Q: The target is a replication-relaxation family protein from Mycobacterium avium.

Target sequence: MTTPNTGGSDRLHVVLLRLLADHHNALTTAQLRDLATEDLDRVGGVPLVNEVVYRALRTLLRRGTVRRHRSGGRHVQWSLTPSGRAAVHTESRAQ

Starting antibody Fv, numbered sequentially along each chain: VH: QVQLVQSGAEVKKPGASVKVSCRASGYTFTSNAISWVRQAPGQGLEWMGWINPNTGDTDYSQKLQGRVTMTTDTSTNTVYMELRTLQSDDTAVYYCARLGLRKTKGSWHLSMDVWGQGTTVTVSS VL: DVVMTQSPLSLPVTLGQPASISCRSSQSLDEIFGRKRLNWFQQGPGQSPRRLIYKASNRDSGVPDRFSGSGSGTDFTLKISRVEAEDVGVYYCMQRFGGRDTFGGGTKVEIK

Structure prediction before any mutation:
């Protein structure tokens, strides 16, 4: 392997932060999966499963960029923290 | 039916503040964020910010940061937008708009799907 | 912030003829996976705005098929294949990124 892998998990983390920023509502893991899968379909990617998206969200949770909400214990919802919103804004300036 | 009904017209002097209300009905108030957009006479649309009534989260346009505050009252299903330190170039029609998230054929999309009727704010000396 | 520039500012059109409206952004509106974050809005005289096009090319519910959107990167176009009387109004492009929206300056379509 001759170059750093900037692939799936890093891209997924970026995509999830952007989706949360742009959709102002708290989103479920399944909603984020569907939205991220739509993006992957544009480039011929395989549909994501909930477990992969959930693990990526758990990583973002540990980084402090998202927070988790319980709503009756059935559907976990995710939203950005102030740190996560700042990260998305910093990334948009780098484009 | 989903509706956003805004408070009436305001006339203000430079340096004053204005607080515009936007009362929601016909849906679960906390399920959708509310965005605010203004339009000066003969000019285009300018986004001001949004508020999520479920989480209390806000974000404001960089231009208005520090002068605008958005709040909610869930007991009356109402969003408020307060703009402080008014100047003459704040004269505009102020709209609230619901950010609707819909799933169509397996694809989610977000839009400003319901708009209030607008509130005219005039700032004159 | 992203700057959105529309042209023309005013577009007089003969009924039944095509119209074309341009929107240029100061930054690419392409997403990592090829999604385009460009929207088009219509505002009729004395009315609140409504969305016509999302993700650069998808018509919103109830939008006639004479409206089409295209483009990528920094250059986007809204086309009306045959202008009708009810199409009079101001058209805005808009982008959303990081939860923040930016509108273009608008293009006024009127019947000549």
């Amino acid at each position: 392997m001759t170059t750093p892998n900037t692939g799936g998990s890093d891209r997924l983390h970026v995509v999830l932060l952007r989706l949360l920023a742009d959709h102002h509502n708290a989103l479920t893991t399944a909603q984020l999966r569907d939205l991220a899968t739509e993006d992957l379909d544009r480039v011929g990617g395989v549909p994501l499963v909930n477990e992969v998206v959930y693990r990526a969200l758990r990583t973002l949770l540990r980084r402090g960029t998202v927070r988790r909400h319980r709503s009756g214990g059935r559907h976990v919802q995710w939203s950005l923290t102030p740190s996560g919103r700042a990260a998305v804004h910093t990334e948009s300036r780098a484009q | 039916q989903v509706q956003l009904v805004q408070s009436g017209a305001e006339v203000k002097k430079p340096g004053a503040s204005v607080k515009v209300s936007c009362r929601a009905s016909g849906y679960t108030f906390t399920s959708n964020a509310i965005s605010w957009v203004r339009q000066a006479p003969g000019q285009g649309l300018e986004w001001m910010g949004w508020i999520n009534p479920n989480t209390g989260d806000t974000d404001y346009s960089q231009k208005l940061q520090g002068r605008v505050t958005m709040t909610t009252d869930t007991s009356t299903n109402t969003v408020y937008m307060e703009l402080r330190t008014l100047q003459s170039d704040d004269t505009a029609v102020y709209y609230c708009a619901r950010l609707g998230l819909r799933k169509t054929k397996g694809s989610w999309h977000l839009s400003m799907d319901v708009w209030g009727q607008g509130t005219t704010v005039t700032v004159s000396s | 912030d992203v700057v959105m520039t529309q042209s023309p500012l005013s577009l007089p059109v003969t009924l039944g003829q095509p119209a074309s409206i341009s929107c240029r952004s100061s930054q690419s509106l392409d997403e990592i996976f090829g999604r385009k974050r460009l929207n088009w809005f219509q505002q009729g005289p004395g009315q609140s705005p409504r969305r016509l096009i999302y993700k650069a090319s998808n018509r919103d519910s109830g939008v006639p098929d004479r409206f089409s959107g295209s483009g990528s990167g920094t250059d986007f176009t809204l086309k009306i294949s045959r202008v009708e009387a009810e199409d009079v109004g101001v058209y805005y492009c808009m982008q959303r990124f990081g939860g923040r929206d930016t509108f273009g300056g608008g293009t006024k379509v009127e019947i000549k």

A: All structures and binding outcomes here are computed rather than measured.

Q: What does the first step, heavy-chain D57->N with light-chain S28->A/R100->L, do?

A: It is predicted to be strongly deleterious, so the starting design remains the template. Heavy-chain D57 forms a salt bridge with target R67, light-chain R100 rests against target H89, and light-chain S28 has no stable contact. The variant cannot be placed reliably. Losing the charge pair may contribute, but no substitution is tested alone.

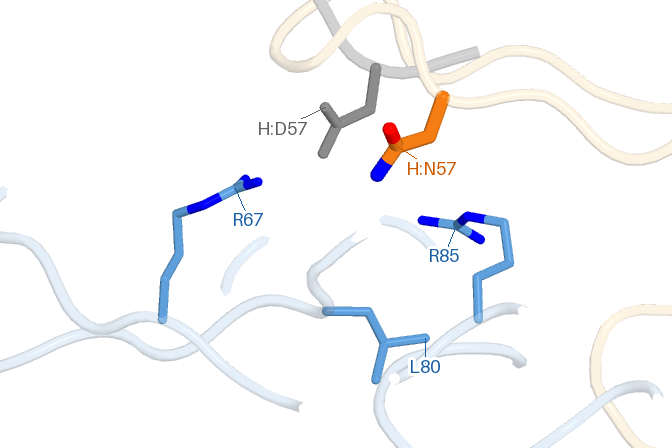
Heavy-chain D57->N, with the old side chain gray, the new one orange, and target R67, L80 and R85 blue. The close-ups each come from a single predicted structure, whose polar contacts are dashed; some don't hold up in repeat predictions, and the text doesn't count them.

Q: What about heavy-chain S107->Y with light-chain G99->W?

A: The calculation heavily disfavors the pair. In the template, heavy-chain S107 hydrogen-bonds to target E38, and the light-chain G99 backbone to target D22 and H24. No dependable binding mode emerges, perhaps because large rings crowd these close polar contacts.

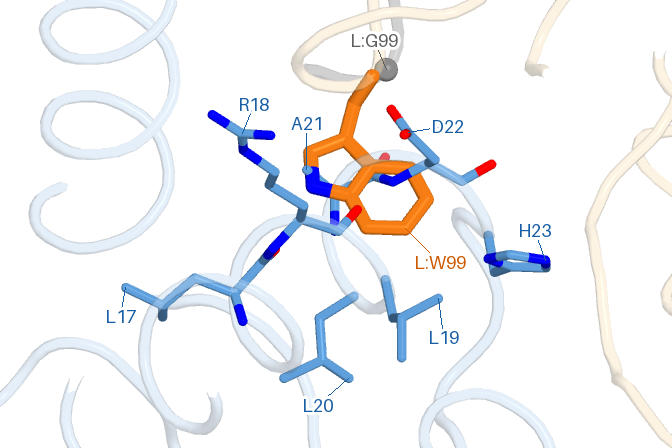
Light-chain G99->W, overlaid on the template's pose, near target A21, D22 and H23.

Q: And heavy-chain K103->Y with light-chain E31->G/F97->Y?

A: This is predicted to diminish binding sharply. It removes the salt bridges from heavy-chain K103 to target D34 and from light-chain E31 to target R18, and alters the ring lying against target R18 and S92. The new complex is too uncertain to show which loss matters.

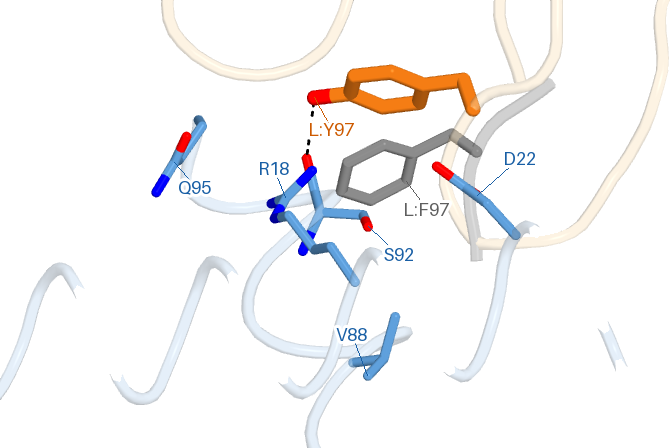
Light-chain F97->Y beside target R18, D22 and S92.

Q: How does heavy-chain G100->Y with light-chain F97->V fare?

A: The predicted effect is positive, and this becomes the template. Heavy-chain position 100 has no stable contact before or after. The valine gives up phenylalanine's packing against target R18 and S92 and only grazes target D22. Meanwhile, light-chain D30 replaces light-chain E31 as the partner of target R18, and that glutamate no longer sits near the acidic target D22. The gain may therefore be indirect, through reduced repulsion.

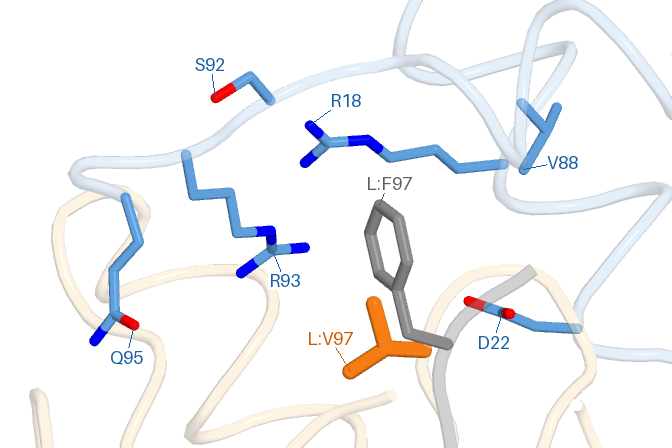
Light-chain F97->V near target R18, D22 and S92.

Q: What follows from light-chain V97->H/G99->K?

A: Predicted binding diminishes greatly, so the template stays. Light-chain V97 has little contact to lose, whereas G99 may need glycine's small size or flexibility. With no trustworthy model of the complex, that remains a guess.

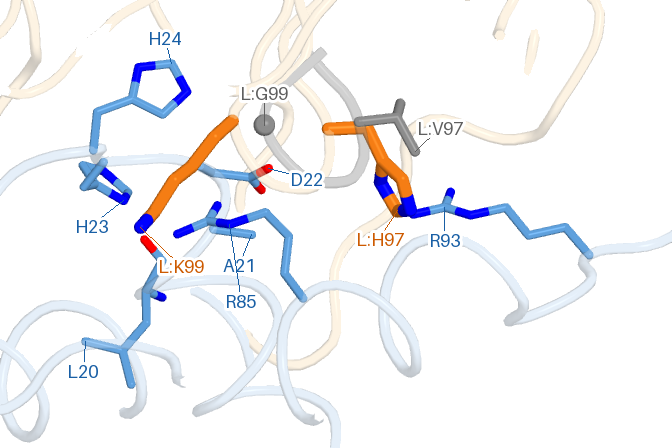
Light-chain V97->H/G99->K, overlaid on the template's pose, near target A21, D22, H24 and R85.

Q: What about heavy-chain L110->E with light-chain R37->Y/G98->L?

A: The calculation favors it, and all three are carried forward. Heavy-chain L110, in CDR-H3, simply lies against target H23. Glutamate also reaches target H24 and hydrogen-bonds to the H24 and N25 backbone and the N25 side chain, plausibly a better match for this polar loop. Light-chain Y37 gives up salt bridges to target D22 and D39 but packs against D22 and H23. Light-chain L98 keeps the backbone bond to target D22 and adds contact with H89.

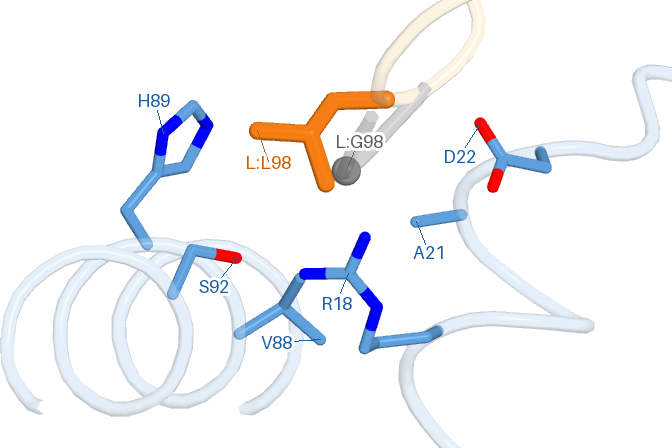
Light-chain G98->L among target D22, V88 and H89.

Q: And light-chain D30->Y/G34->W/L98->R?

A: This step is predicted to be neutral and is not kept. Neither new ring finds a lasting contact, and the residues they replace make little or none. Light-chain R98 trades target H89 for packing and a hydrogen bond with S92, while its backbone still holds target D22.

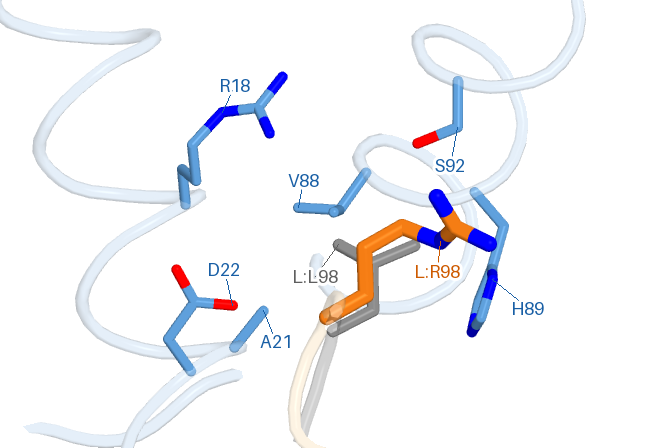
Light-chain L98->R near target D22, H89 and S92.

Q: What does heavy-chain Y100->N/E110->Y with light-chain Y37->R do?

A: Its predicted effect is negative, and the template stands. Heavy-chain Y110 packs along target residues 22 to 25 and keeps the bonds to their backbone, but lacks glutamate's charge and its bond to the target N25 side chain. Light-chain R37 only brushes target D22, where tyrosine packs, and heavy-chain position 100 stays marginal. Losing the acid is a possible cause.

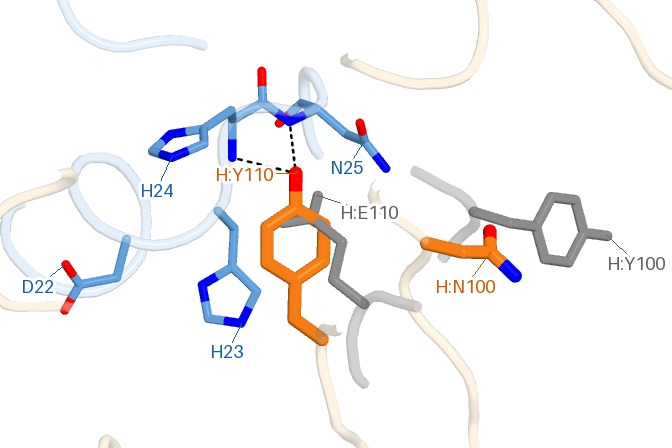
Heavy-chain Y100->N/E110->Y with target D22, H23, H24 and N25.

Q: How about heavy-chain N32->K with light-chain F33->S/Y37->F?

A: Predicted binding is essentially unchanged, as is the template. Light-chain S33 loses packing against target V15, D39 and V43, possibly offset by a new salt bridge from light-chain K36 to target D39. Light-chain F37 meets target D22 and H23 just as tyrosine does, and heavy-chain position 32 still only skims target N25.

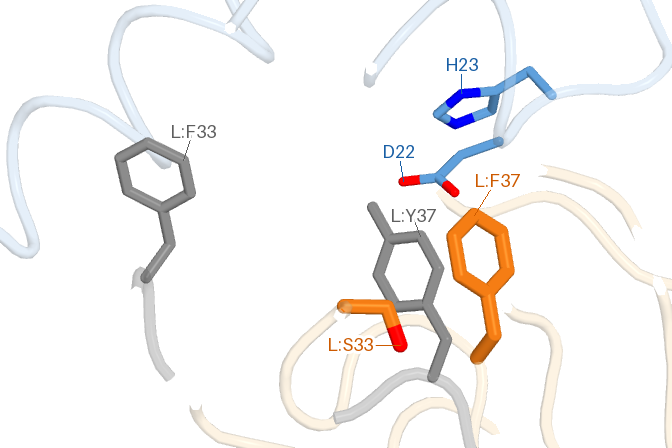
Light-chain F33->S/Y37->F near target D22 and H23, with the old binder overlaid on the new pose.

Q: And heavy-chain A33->S/N54->G/L99->E?

A: This is predicted to boost binding and becomes the template. Heavy-chain S33 and E99 keep their predecessors' contacts with target H24 and N25, while serine adds a hydrogen bond to the H24 backbone and glutamate one to its side chain. Heavy-chain S35 also bonds to target H24, as heavy-chain W50 stops doing so. Better polar pairing around this histidine may outweigh the bond to target Q77 lost with heavy-chain N54.

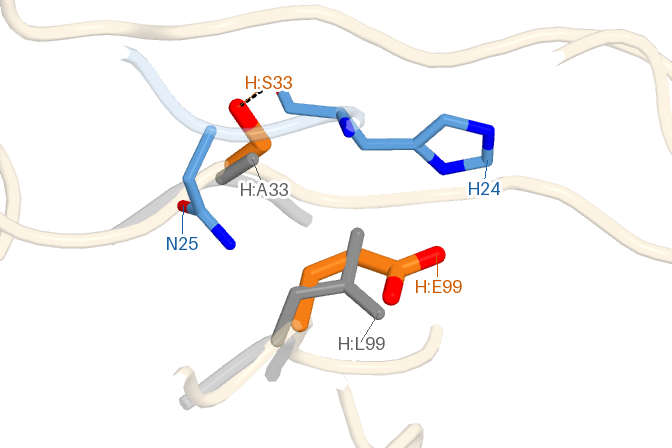
Heavy-chain A33->S/L99->E beside target H24 and N25.

Q: What comes of heavy-chain T58->M with light-chain F33->L/Y37->G?

A: The calculation shows no real preference, so the template is retained. Light-chain L33 loses the ring's contacts with target R11, V15 and D39, and light-chain G37 no longer reaches target D22. Light-chain K36 again pairs with target D39, perhaps compensating. Heavy-chain position 58 stays at the fringe of target R85.

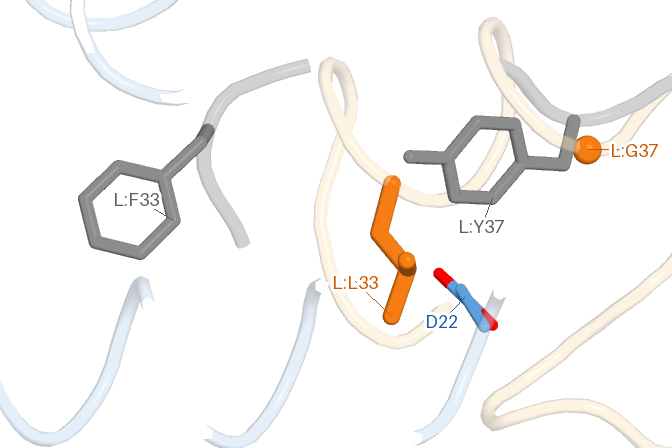
Light-chain F33->L/Y37->G near target D22, with the old binder overlaid on the new pose.

Q: What about heavy-chain N32->H/W108->Y with light-chain L98->G?

A: The predicted effect is neutral, and nothing is adopted. Heavy-chain Y108 covers target Q31, D34 and L35 without tryptophan's hydrogen bond to D34, suggesting that aromatic packing suffices. Light-chain G98 loses contact with target A21, V88 and H89 but retains the backbone bond to D22. Heavy-chain position 32 remains peripheral.

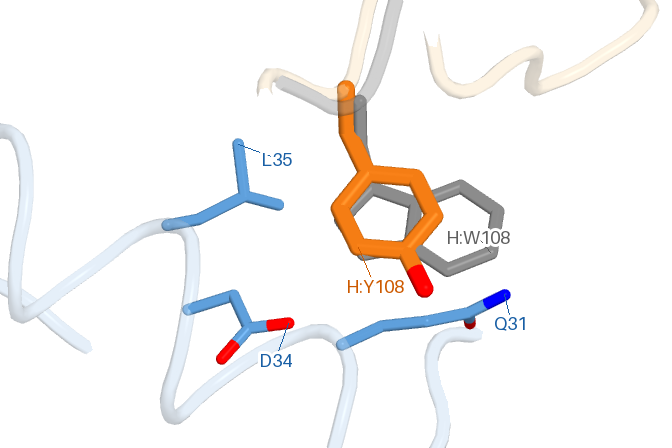
Heavy-chain W108->Y against target Q31, D34 and L35.

Q: And light-chain R35->Q/G99->D?

A: The pair is predicted to be highly deleterious and is dropped. Light-chain R35 lies against target R18 and L19 and forms salt bridges with D22 and D39, whereas glutamine offers only a hydrogen bond to D39. Light-chain D99 keeps its backbone bonds to target A21 and H24 and gains a salt bridge with R85. That points to the lost arginine, although a cost from replacing glycine cannot be excluded.

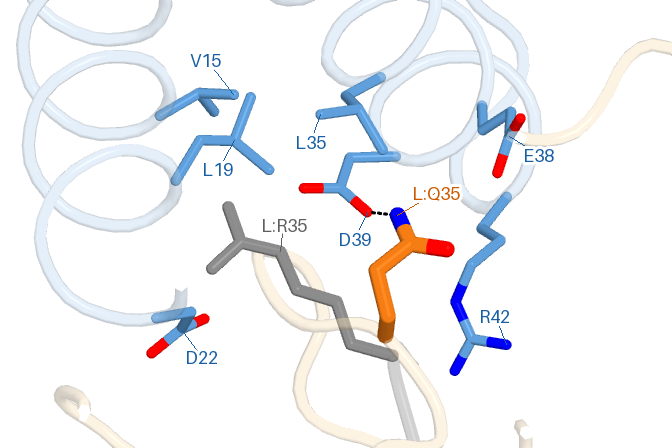
Light-chain R35->Q among target L19, D22 and D39.

Q: How does heavy-chain E99->S/E110->D with light-chain Y37->R compare?

A: It comes out about level in the calculation, leaving the template in place. Heavy-chain S99 still hydrogen-bonds to target H24. The shorter heavy-chain D110 keeps its charge and the bond to the target H24 backbone but loses those to N25. Light-chain R37 turns packing against target D22 into a salt bridge, replacing that of light-chain R35.

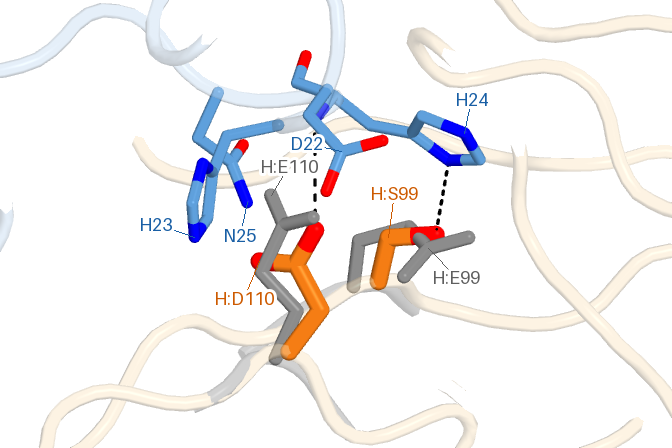
Heavy-chain E99->S/E110->D beside target H23, H24 and N25.

Q: What does light-chain G34->D/L98->N do?

A: It is predicted to be neutral and is not taken up. Light-chain D34 loses glycine's backbone bond to target R42. Light-chain N98 keeps target D22 and V88, exchanging contact with A21 and H89 for a hydrogen bond to S92.

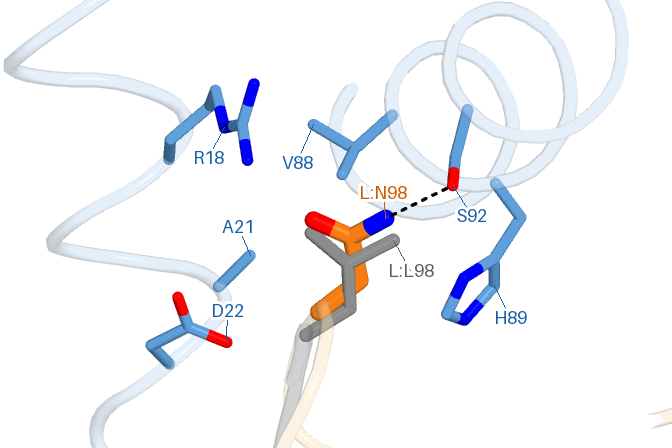
Light-chain L98->N near target D22, V88 and S92.

Q: Which design is best overall?

A: The template from step ten, predicted to bind far better than the start, with a confidently modelled interface. It carries heavy-chain A33->S/N54->G/L99->E/G100->Y/L110->E and light-chain R37->Y/F97->V/G98->L.

Final sequence: VH: QVQLVQSGAEVKKPGASVKVSCRASGYTFTSNSISWVRQAPGQGLEWMGWINPGTGDTDYSQKLQGRVTMTTDTSTNTVYMELRTLQSDDTAVYYCAREYLRKTKGSWHESMDVWGQGTTVTVSS VL: DVVMTQSPLSLPVTLGQPASISCRSSQSLDEIFGRKYLNWFQQGPGQSPRRLIYKASNRDSGVPDRFSGSGSGTDFTLKISRVEAEDVGVYYCMQRVLGRDTFGGGTKVEIK

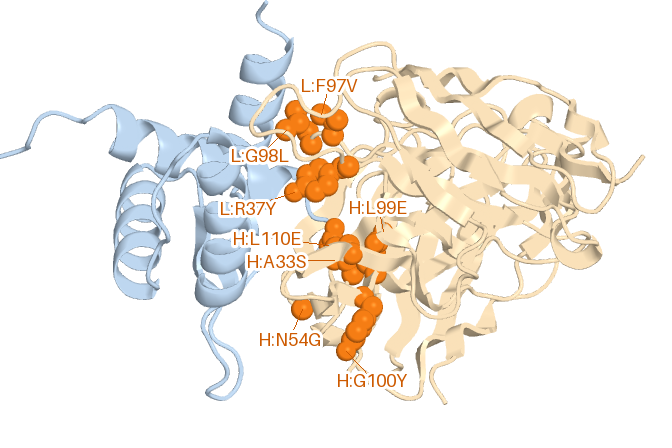
The whole final complex, with the target pale blue, the binder pale orange, and side chains that differ from the start as orange spheres.

Q: What does this target want from a binder?

A: Substitutions always come in groups here, so individual roles are inferred. The predictions favor hydrogen-bonding partners for the target's H23 to N25 loop: serine at heavy-chain 33, glutamate or serine at heavy-chain 99, and an acid at heavy-chain 110. They also favor arginine at light-chain 35, between target D22 and D39, and accept tryptophan or tyrosine at heavy-chain 108 against the target helix bearing Q31 and L35. Light-chain positions 33, 37 and 98 tolerate varied side chains.

The predictions argue against replacing light-chain G99, putting a bulky ring at heavy-chain 107, or removing the charges of heavy-chain D57 and K103, which pair with target R67 and D34. Every step that includes such a substitution is strongly disfavored.